The target was a bacterial pyridoxamine 5'-phosphate oxidase Alr4036 family FMN-binding domain-containing protein.

Target sequence: MEKSNPVLSDIYNSIWVELKKGATQRKHPFHLCFFSTISLSEEKTEPETRIVILRDVDKETLTIRTNTDLRSDKVSQIKMSPITTMLFYDKEKKIQLRIKAESKLVSNKKEVEQTWNEAQEISKRCYYVPFPPKTKLEKPFSNESLDLDNENLGLNVFGLIRSKLLEIDYLNLNYTGHVRCKFELEKKGLIKSYWVVP

Starting minibinder: MYVNNEEELLDAMEDLAFDYFDAVDSGGPRIQSRETLIFLRDPNGDVSAVYLLEFAGDEVDIYLLTDEEAAAKLQ

All structures and binding outcomes described here were computed, and none was measured at the bench.

The first trial, L10H+D25L+R30F+D61F, greatly underperformed the starting design in silico. The binder's Leu10, in its first helix, had rested against the target's Phe34, Leu87 and Tyr89. Histidine brought a polar ring to this greasy patch and no longer reached Leu87. The binder's Leu25 could not keep the aspartate's hydrogen bond to target Ser123. In a binder loop, Phe30 found new packing on target Arg125, Cys126 and Phe141, but apparently too little to compensate.

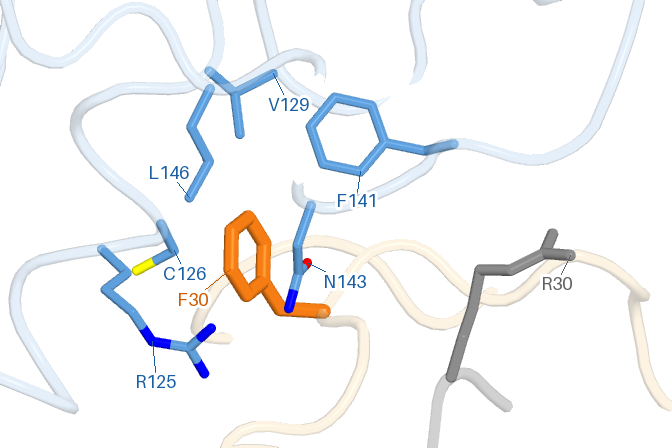
R30F near target Arg125, Cys126 and Phe141, with the old binder laid onto the new pose, the old side chain gray, the new one orange and target residues blue. These views use one predicted model apiece and draw its polar contacts as dashes; the text follows the consensus of the predictions, so the two can differ.

With M13R+E14Y+R30K+G57N, predicted binding was far weaker than at the start. Binder Met13 had lain against target Phe34, and arginine placed a charge beside that ring and Ile51, a plausible cost despite its hydrogen bond to the Thr49 backbone. Binder Tyr14 traded target Tyr89 for Pro29, while Asn57 gained a hydrogen bond to target Asp69. Perhaps more tellingly, the binder's Ile62 lost both its packing on target Phe34 and the backbone bond pairing its strand with Thr49.

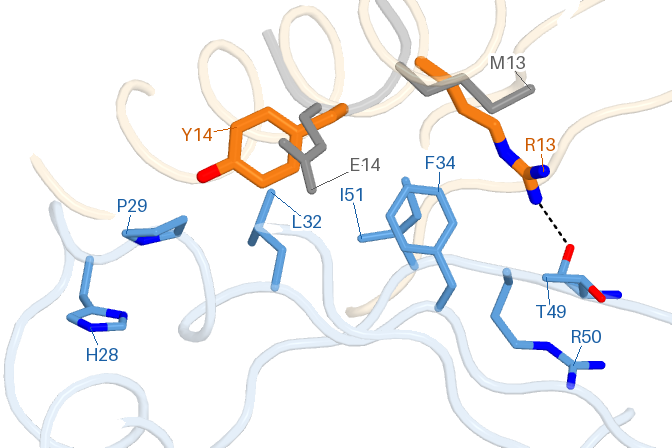
E14Y and M13R with target Pro29, Leu32, Phe34, Thr49 and Ile51.

E14Q+R30N+I31L+Q32G ranked higher than the starting design and became the running best. Binder Glu14 had sat against the target's Leu32, Phe34 and Tyr89, an awkward setting for a negative charge. Glutamine is similar in size but neutral and able to donate hydrogen bonds, and it bonded to the target's Pro29 backbone and to Tyr89. The loop replacements made no steady target contact. Gln14 thus offered the most visible explanation, although a change in loop shape could also have mattered.

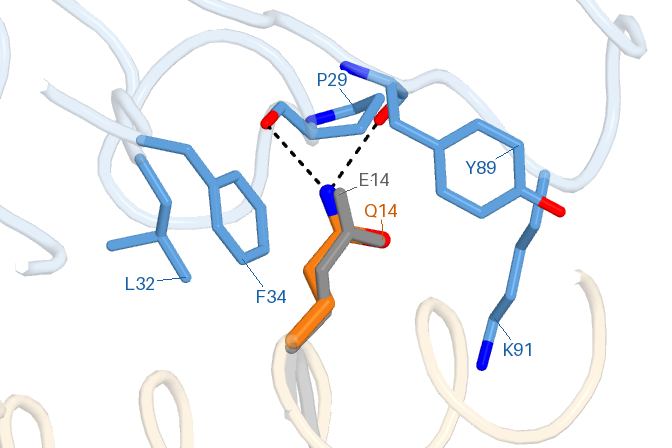
E14Q among target Pro29, Leu32, Phe34 and Tyr89.

A17P+P29E+E59K+Y63R was predicted to diminish binding sharply. The complex could not be placed reliably, so only the old contacts gave clues. Binder Ala17 had touched target Ile51 from within the first helix, where proline would interrupt backbone hydrogen bonding. On the binder's pairing strand, Glu59 had lain against target Arg50 and formed a salt bridge with Lys74, and a lysine would probably be repelled by both.

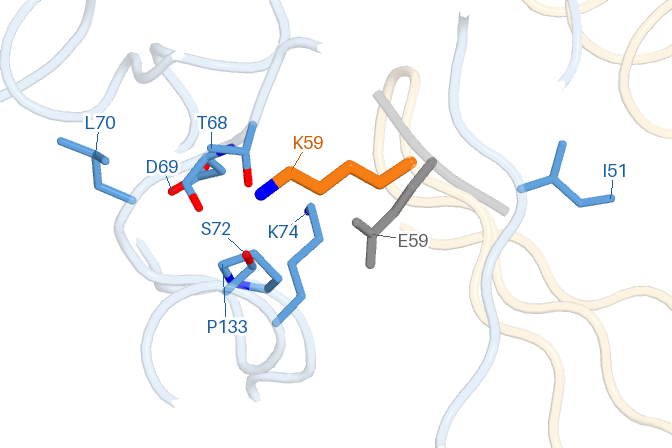
E59K near target Lys74, with the variant laid onto the earlier design's pose.

The next trial, L10I+G28T+V50T+D61S, ranked level with the running best and was not kept. Binder Ile10 lost target Leu87 but still covered Phe34 and Tyr89, suggesting that another branched hydrocarbon could serve here. The binder's new threonines had no lasting contact with the target, and its position 61 only grazed the surface as either aspartate or serine.

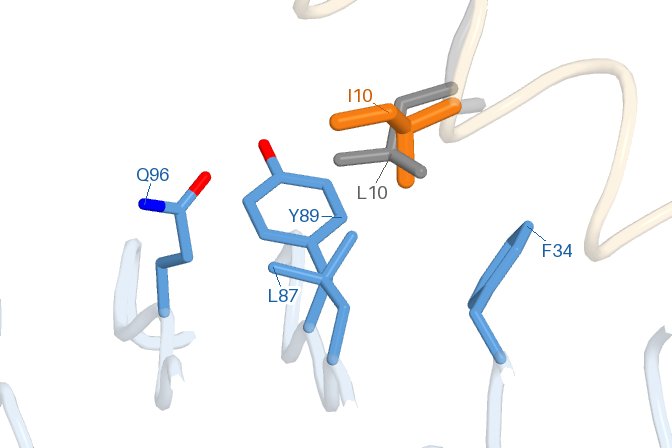
L10I beside target Phe34, Leu87 and Tyr89.

Predicted binding was much weaker after D11E+F21P+R34E+D58Y. Binder Phe21 had covered the target's Leu32 and Ile53, whereas proline reached neither and may also have distorted the helix. In the loop before the pairing strand, binder Asp58 had hydrogen-bonded to target Tyr127. Tyrosine gave that up to lie against Asp69, Cys126 and Pro133. Binder Glu11 stayed near target Lys91 but lacked the aspartate's hydrogen bond to Tyr89.

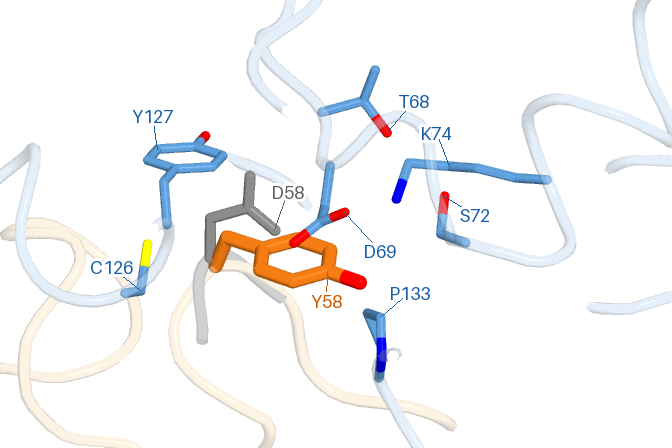
D58Y with target Asp69, Cys126, Tyr127 and Pro133.

D11N+G27A+G57K+V60F fell far below the running best in silico, and the contacts did little to explain why. Binder Asn11 preserved the aspartate's interactions, and Phe60 kept its backbone bond to target Ile51 while adding packing. Binder Lys57 formed a salt bridge with target Asp69, though it also approached the like charge of Arg71. Removing two loop glycines may have strained the binder, since glycine can adopt backbone angles that other residues resist.

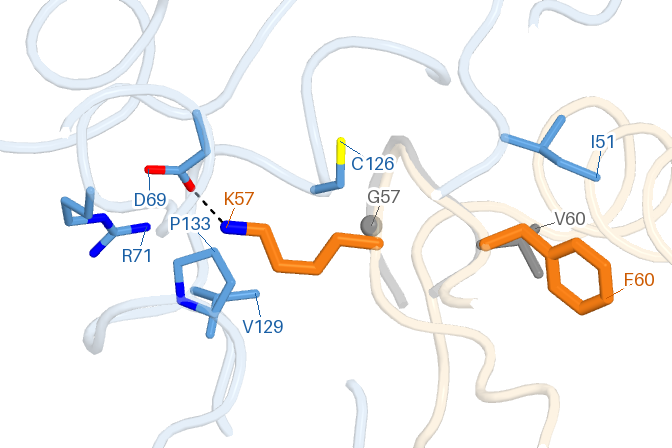
G57K and V60F with target Ile51, Asp69, Arg71 and Cys126.

E7Q+L10Y+Q14E+D58A ranked lower than the running best. Neutralizing binder Glu7 removed its salt bridge with target Lys94, and Ala58 could not hydrogen-bond to target Tyr127. Binder Tyr10 bonded to the backbone of target Tyr89 but left Leu87. The restored Glu14 exchanged the glutamine's hydrogen bonds for a salt bridge with target Lys91, while binder Asp15 lost its own bridge to that lysine. The new charge therefore seemed to displace an existing partner.

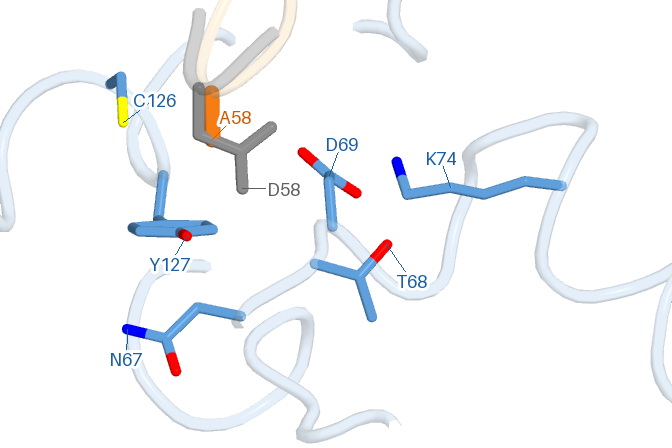
D58A near target Asp69, Cys126 and Tyr127.

D11E+S26Q+P29A+D61S outperformed the running best in silico and took its place. The longer binder Glu11 lay along target Tyr89 and Lys91, though without the earlier hydrogen bond. In the loop after the first helix, Pro29 had only brushed target Asn143. Ala29 made a backbone hydrogen bond to it, and binder Leu31 settled against the same residue. Binder Gln26 and Ser61 contributed little direct contact. A better-seated loop was a reasonable explanation, but no replacement was tested alone.

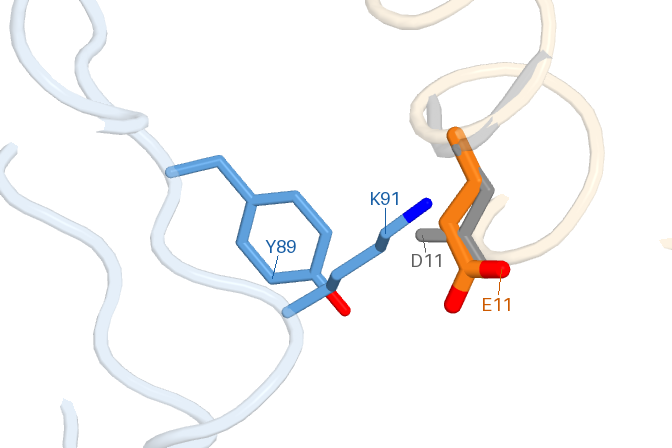
D11E beside target Tyr89 and Lys91.

L10A+G27S+A29G+E59S was predicted to diminish binding relative to this new running best. Binder Ala10 touched only Tyr89, losing the leucine's reach to target Phe34 and Leu87. Binder Ser59 remained against target Arg50 but had no charge to pair with Lys74. Although Gly29 kept the backbone bond to target Asn143, the binder's neighbouring Asn30 lost its bond to the Phe141 backbone, possibly because the loop had shifted.

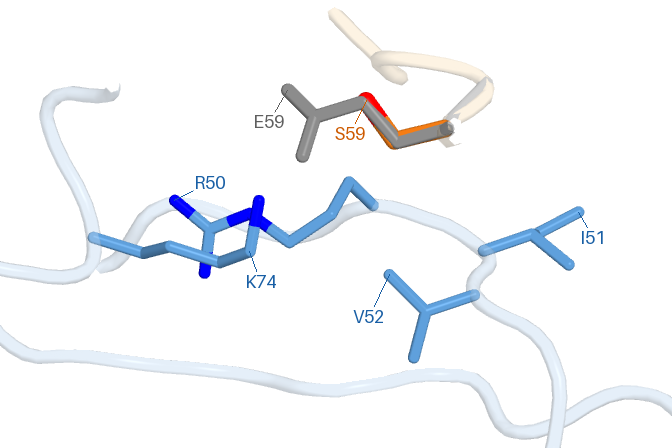
E59S near target Arg50 and Lys74.

For F21M+G57R+E59K+I62R, predicted binding was far weaker, and no dependable bound arrangement emerged. Binder Ile62 had nestled against target Phe34, Thr49 and Ile51, so arginine would have pushed a charge into a largely nonpolar site. Binder Lys59 again reversed the charge facing target Arg50 and Lys74, and Met21 removed the aromatic ring over target Leu32 and Ile53. Any of these could have contributed.

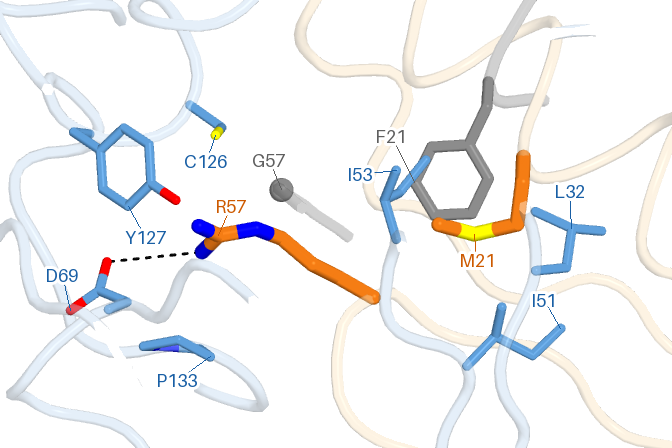
F21M and G57R with target Leu32, Ile53, Asp69 and Cys126.

N5S+N30R+G32Q+S61D underperformed in silico. Binder Asn30 had rested on target Phe141 and hydrogen-bonded to its backbone. Arginine lost that bond and lay against Asn143, while binder Leu31 moved from Asn143 to Phe141. Binder Asp25 also lost its salt bridge with target Arg26. Because the other replaced positions had little or no target contact, the rearranged loop seemed the likeliest cause.

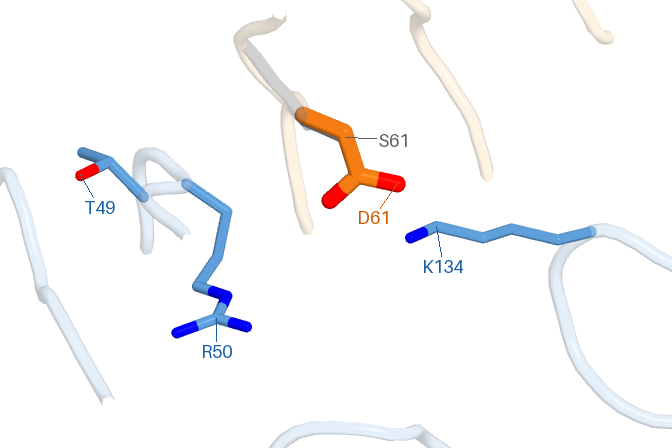
S61D near target Thr49, Arg50 and Lys134.

L10Q+M13E+F18H+E59I ranked far lower, and the binder's placement was too uncertain to read new contacts. Its Leu10, Met13 and Phe18 had formed a nonpolar stripe along the helix, covering target Phe34, Leu87, Tyr89, Pro29 and Leu32. Polar or charged replacements would be costly to shield from water there. Binder Ile59 also removed the acid that had paired with target Lys74.

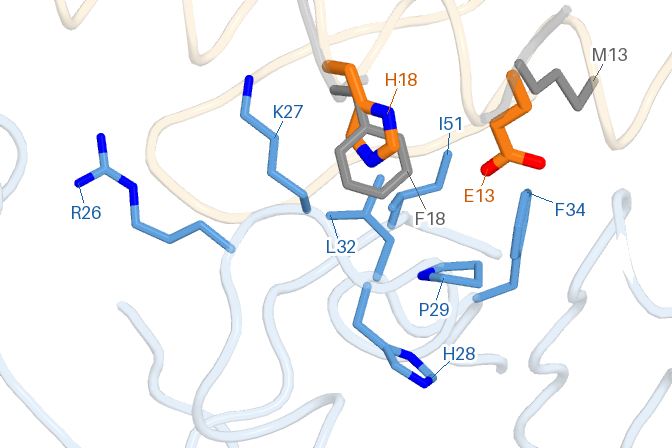
F18H and M13E near target Pro29, Leu32 and Phe34, with the variant laid onto the earlier design's pose.

N4D+V50T+S61D+A72E left predicted binding essentially unchanged, so the running best stood. Binder positions 4, 50 and 72 had no steady target contact before or after. Binder Asp61, like the serine, merely skimmed target Thr49, Arg50 and Lys134. This supported the view that S61D had not driven the decline when it accompanied N30R.

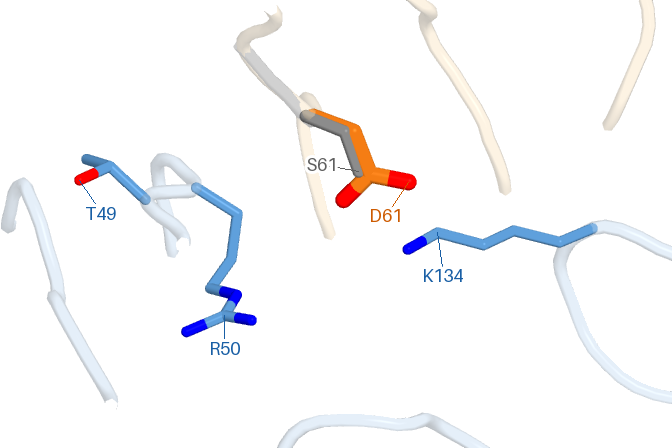
S61D with target Thr49, Arg50 and Lys134.

The trial L10A+E11L+F18N+E59D gave weaker predicted binding. Binder Ala10 now hardly reached the target, and Asn18 exchanged the phenylalanine's packing on target Pro29 and Leu32 for hydrogen bonds to Arg26. In contrast, binder Leu11 still lay on target Tyr89 and Lys91, and the shorter Asp59 kept the salt bridge to target Lys74. The loss of nonpolar bulk at positions 10 and 18 was the more likely explanation.

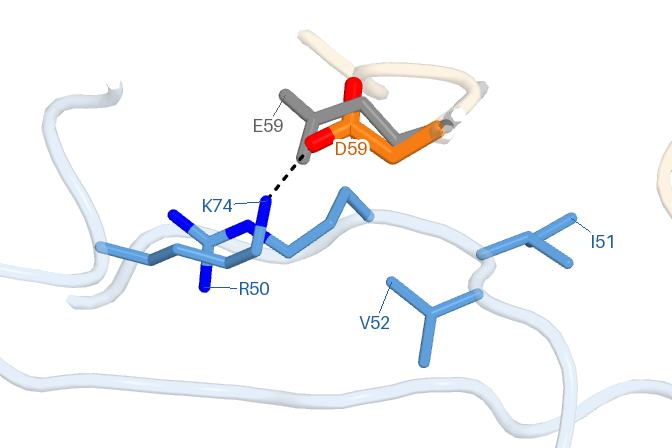
E59D beside target Arg50 and Lys74.

L10M+D15L+F21Y+A29P ranked lower than the running best. Binder Met10 touched target Leu87 and Tyr89 but missed Phe34, and Leu15 forfeited the salt bridge to target Lys91. Binder Tyr21 retained the ring's packing and added a hydrogen bond to the target's Ile51 backbone. The restored Pro29 kept the backbone bond to target Asn143, showing that this bond did not require alanine. The changes at positions 10 and 15 were the clearest suspects.

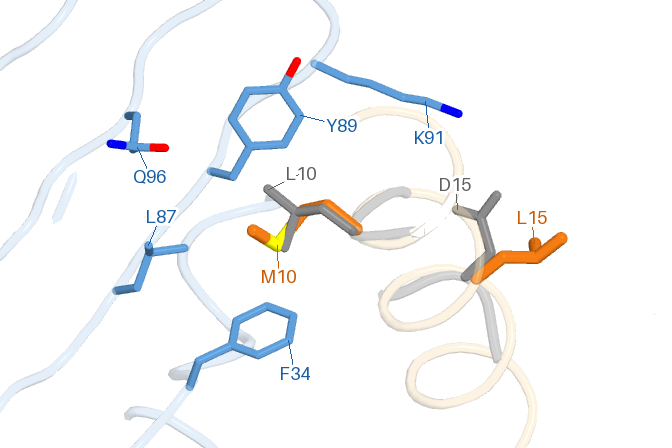
L10M and D15L with target Phe34, Leu87, Tyr89 and Lys91.

The best design overall combined E14Q+R30N+I31L+Q32G with D11E+S26Q+P29A+D61S. Its interface was modelled with confidence, and its predicted binding was much stronger than that of the starting design.

Final minibinder: MYVNNEEELLEAMQDLAFDYFDAVDQGGANLGSRETLIFLRDPNGDVSAVYLLEFAGDEVSIYLLTDEEAAAKLQ

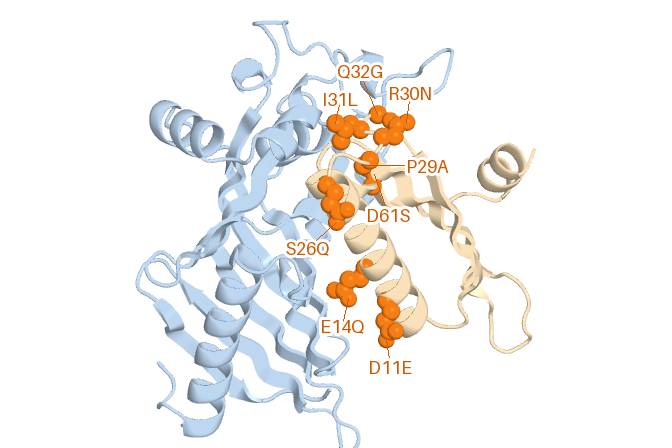
The whole final complex, with the target pale blue, the binder pale orange and side chains that differ from the start as orange spheres.

Because replacements always came in groups, the preferences at single positions remained inferences. The predictions favored an unbroken binder helix presenting Leu10 (or isoleucine), Met13, Ala17, Phe18 and Phe21 to the target's nonpolar surface around Leu32, Phe34, Ile51, Ile53 and Tyr89, with a neutral, hydrogen-bonding glutamine at position 14. Alongside it, they favored a binder strand paired through Val60 and Ile62 with target Ile51 and Thr49, keeping position 62 hydrophobic.

Around this core, the favored design placed acids at binder positions 7, 15, 22, 25 and 59, opposite target Lys94, Lys91, Lys27, Arg26 and Lys74 respectively, and Asp58 against target Tyr127. Its Ala29, Asn30 and Leu31 loop lay on target Phe141 and Asn143, with the leucine also reaching Arg125, Cys126 and Leu146. Binder position 61 accepted serine or aspartate. The predictions argued against prolines within the helix, small or polar substitutes for the large nonpolar residues, a positive charge at position 59 and, less certainly, larger residues in place of Gly57.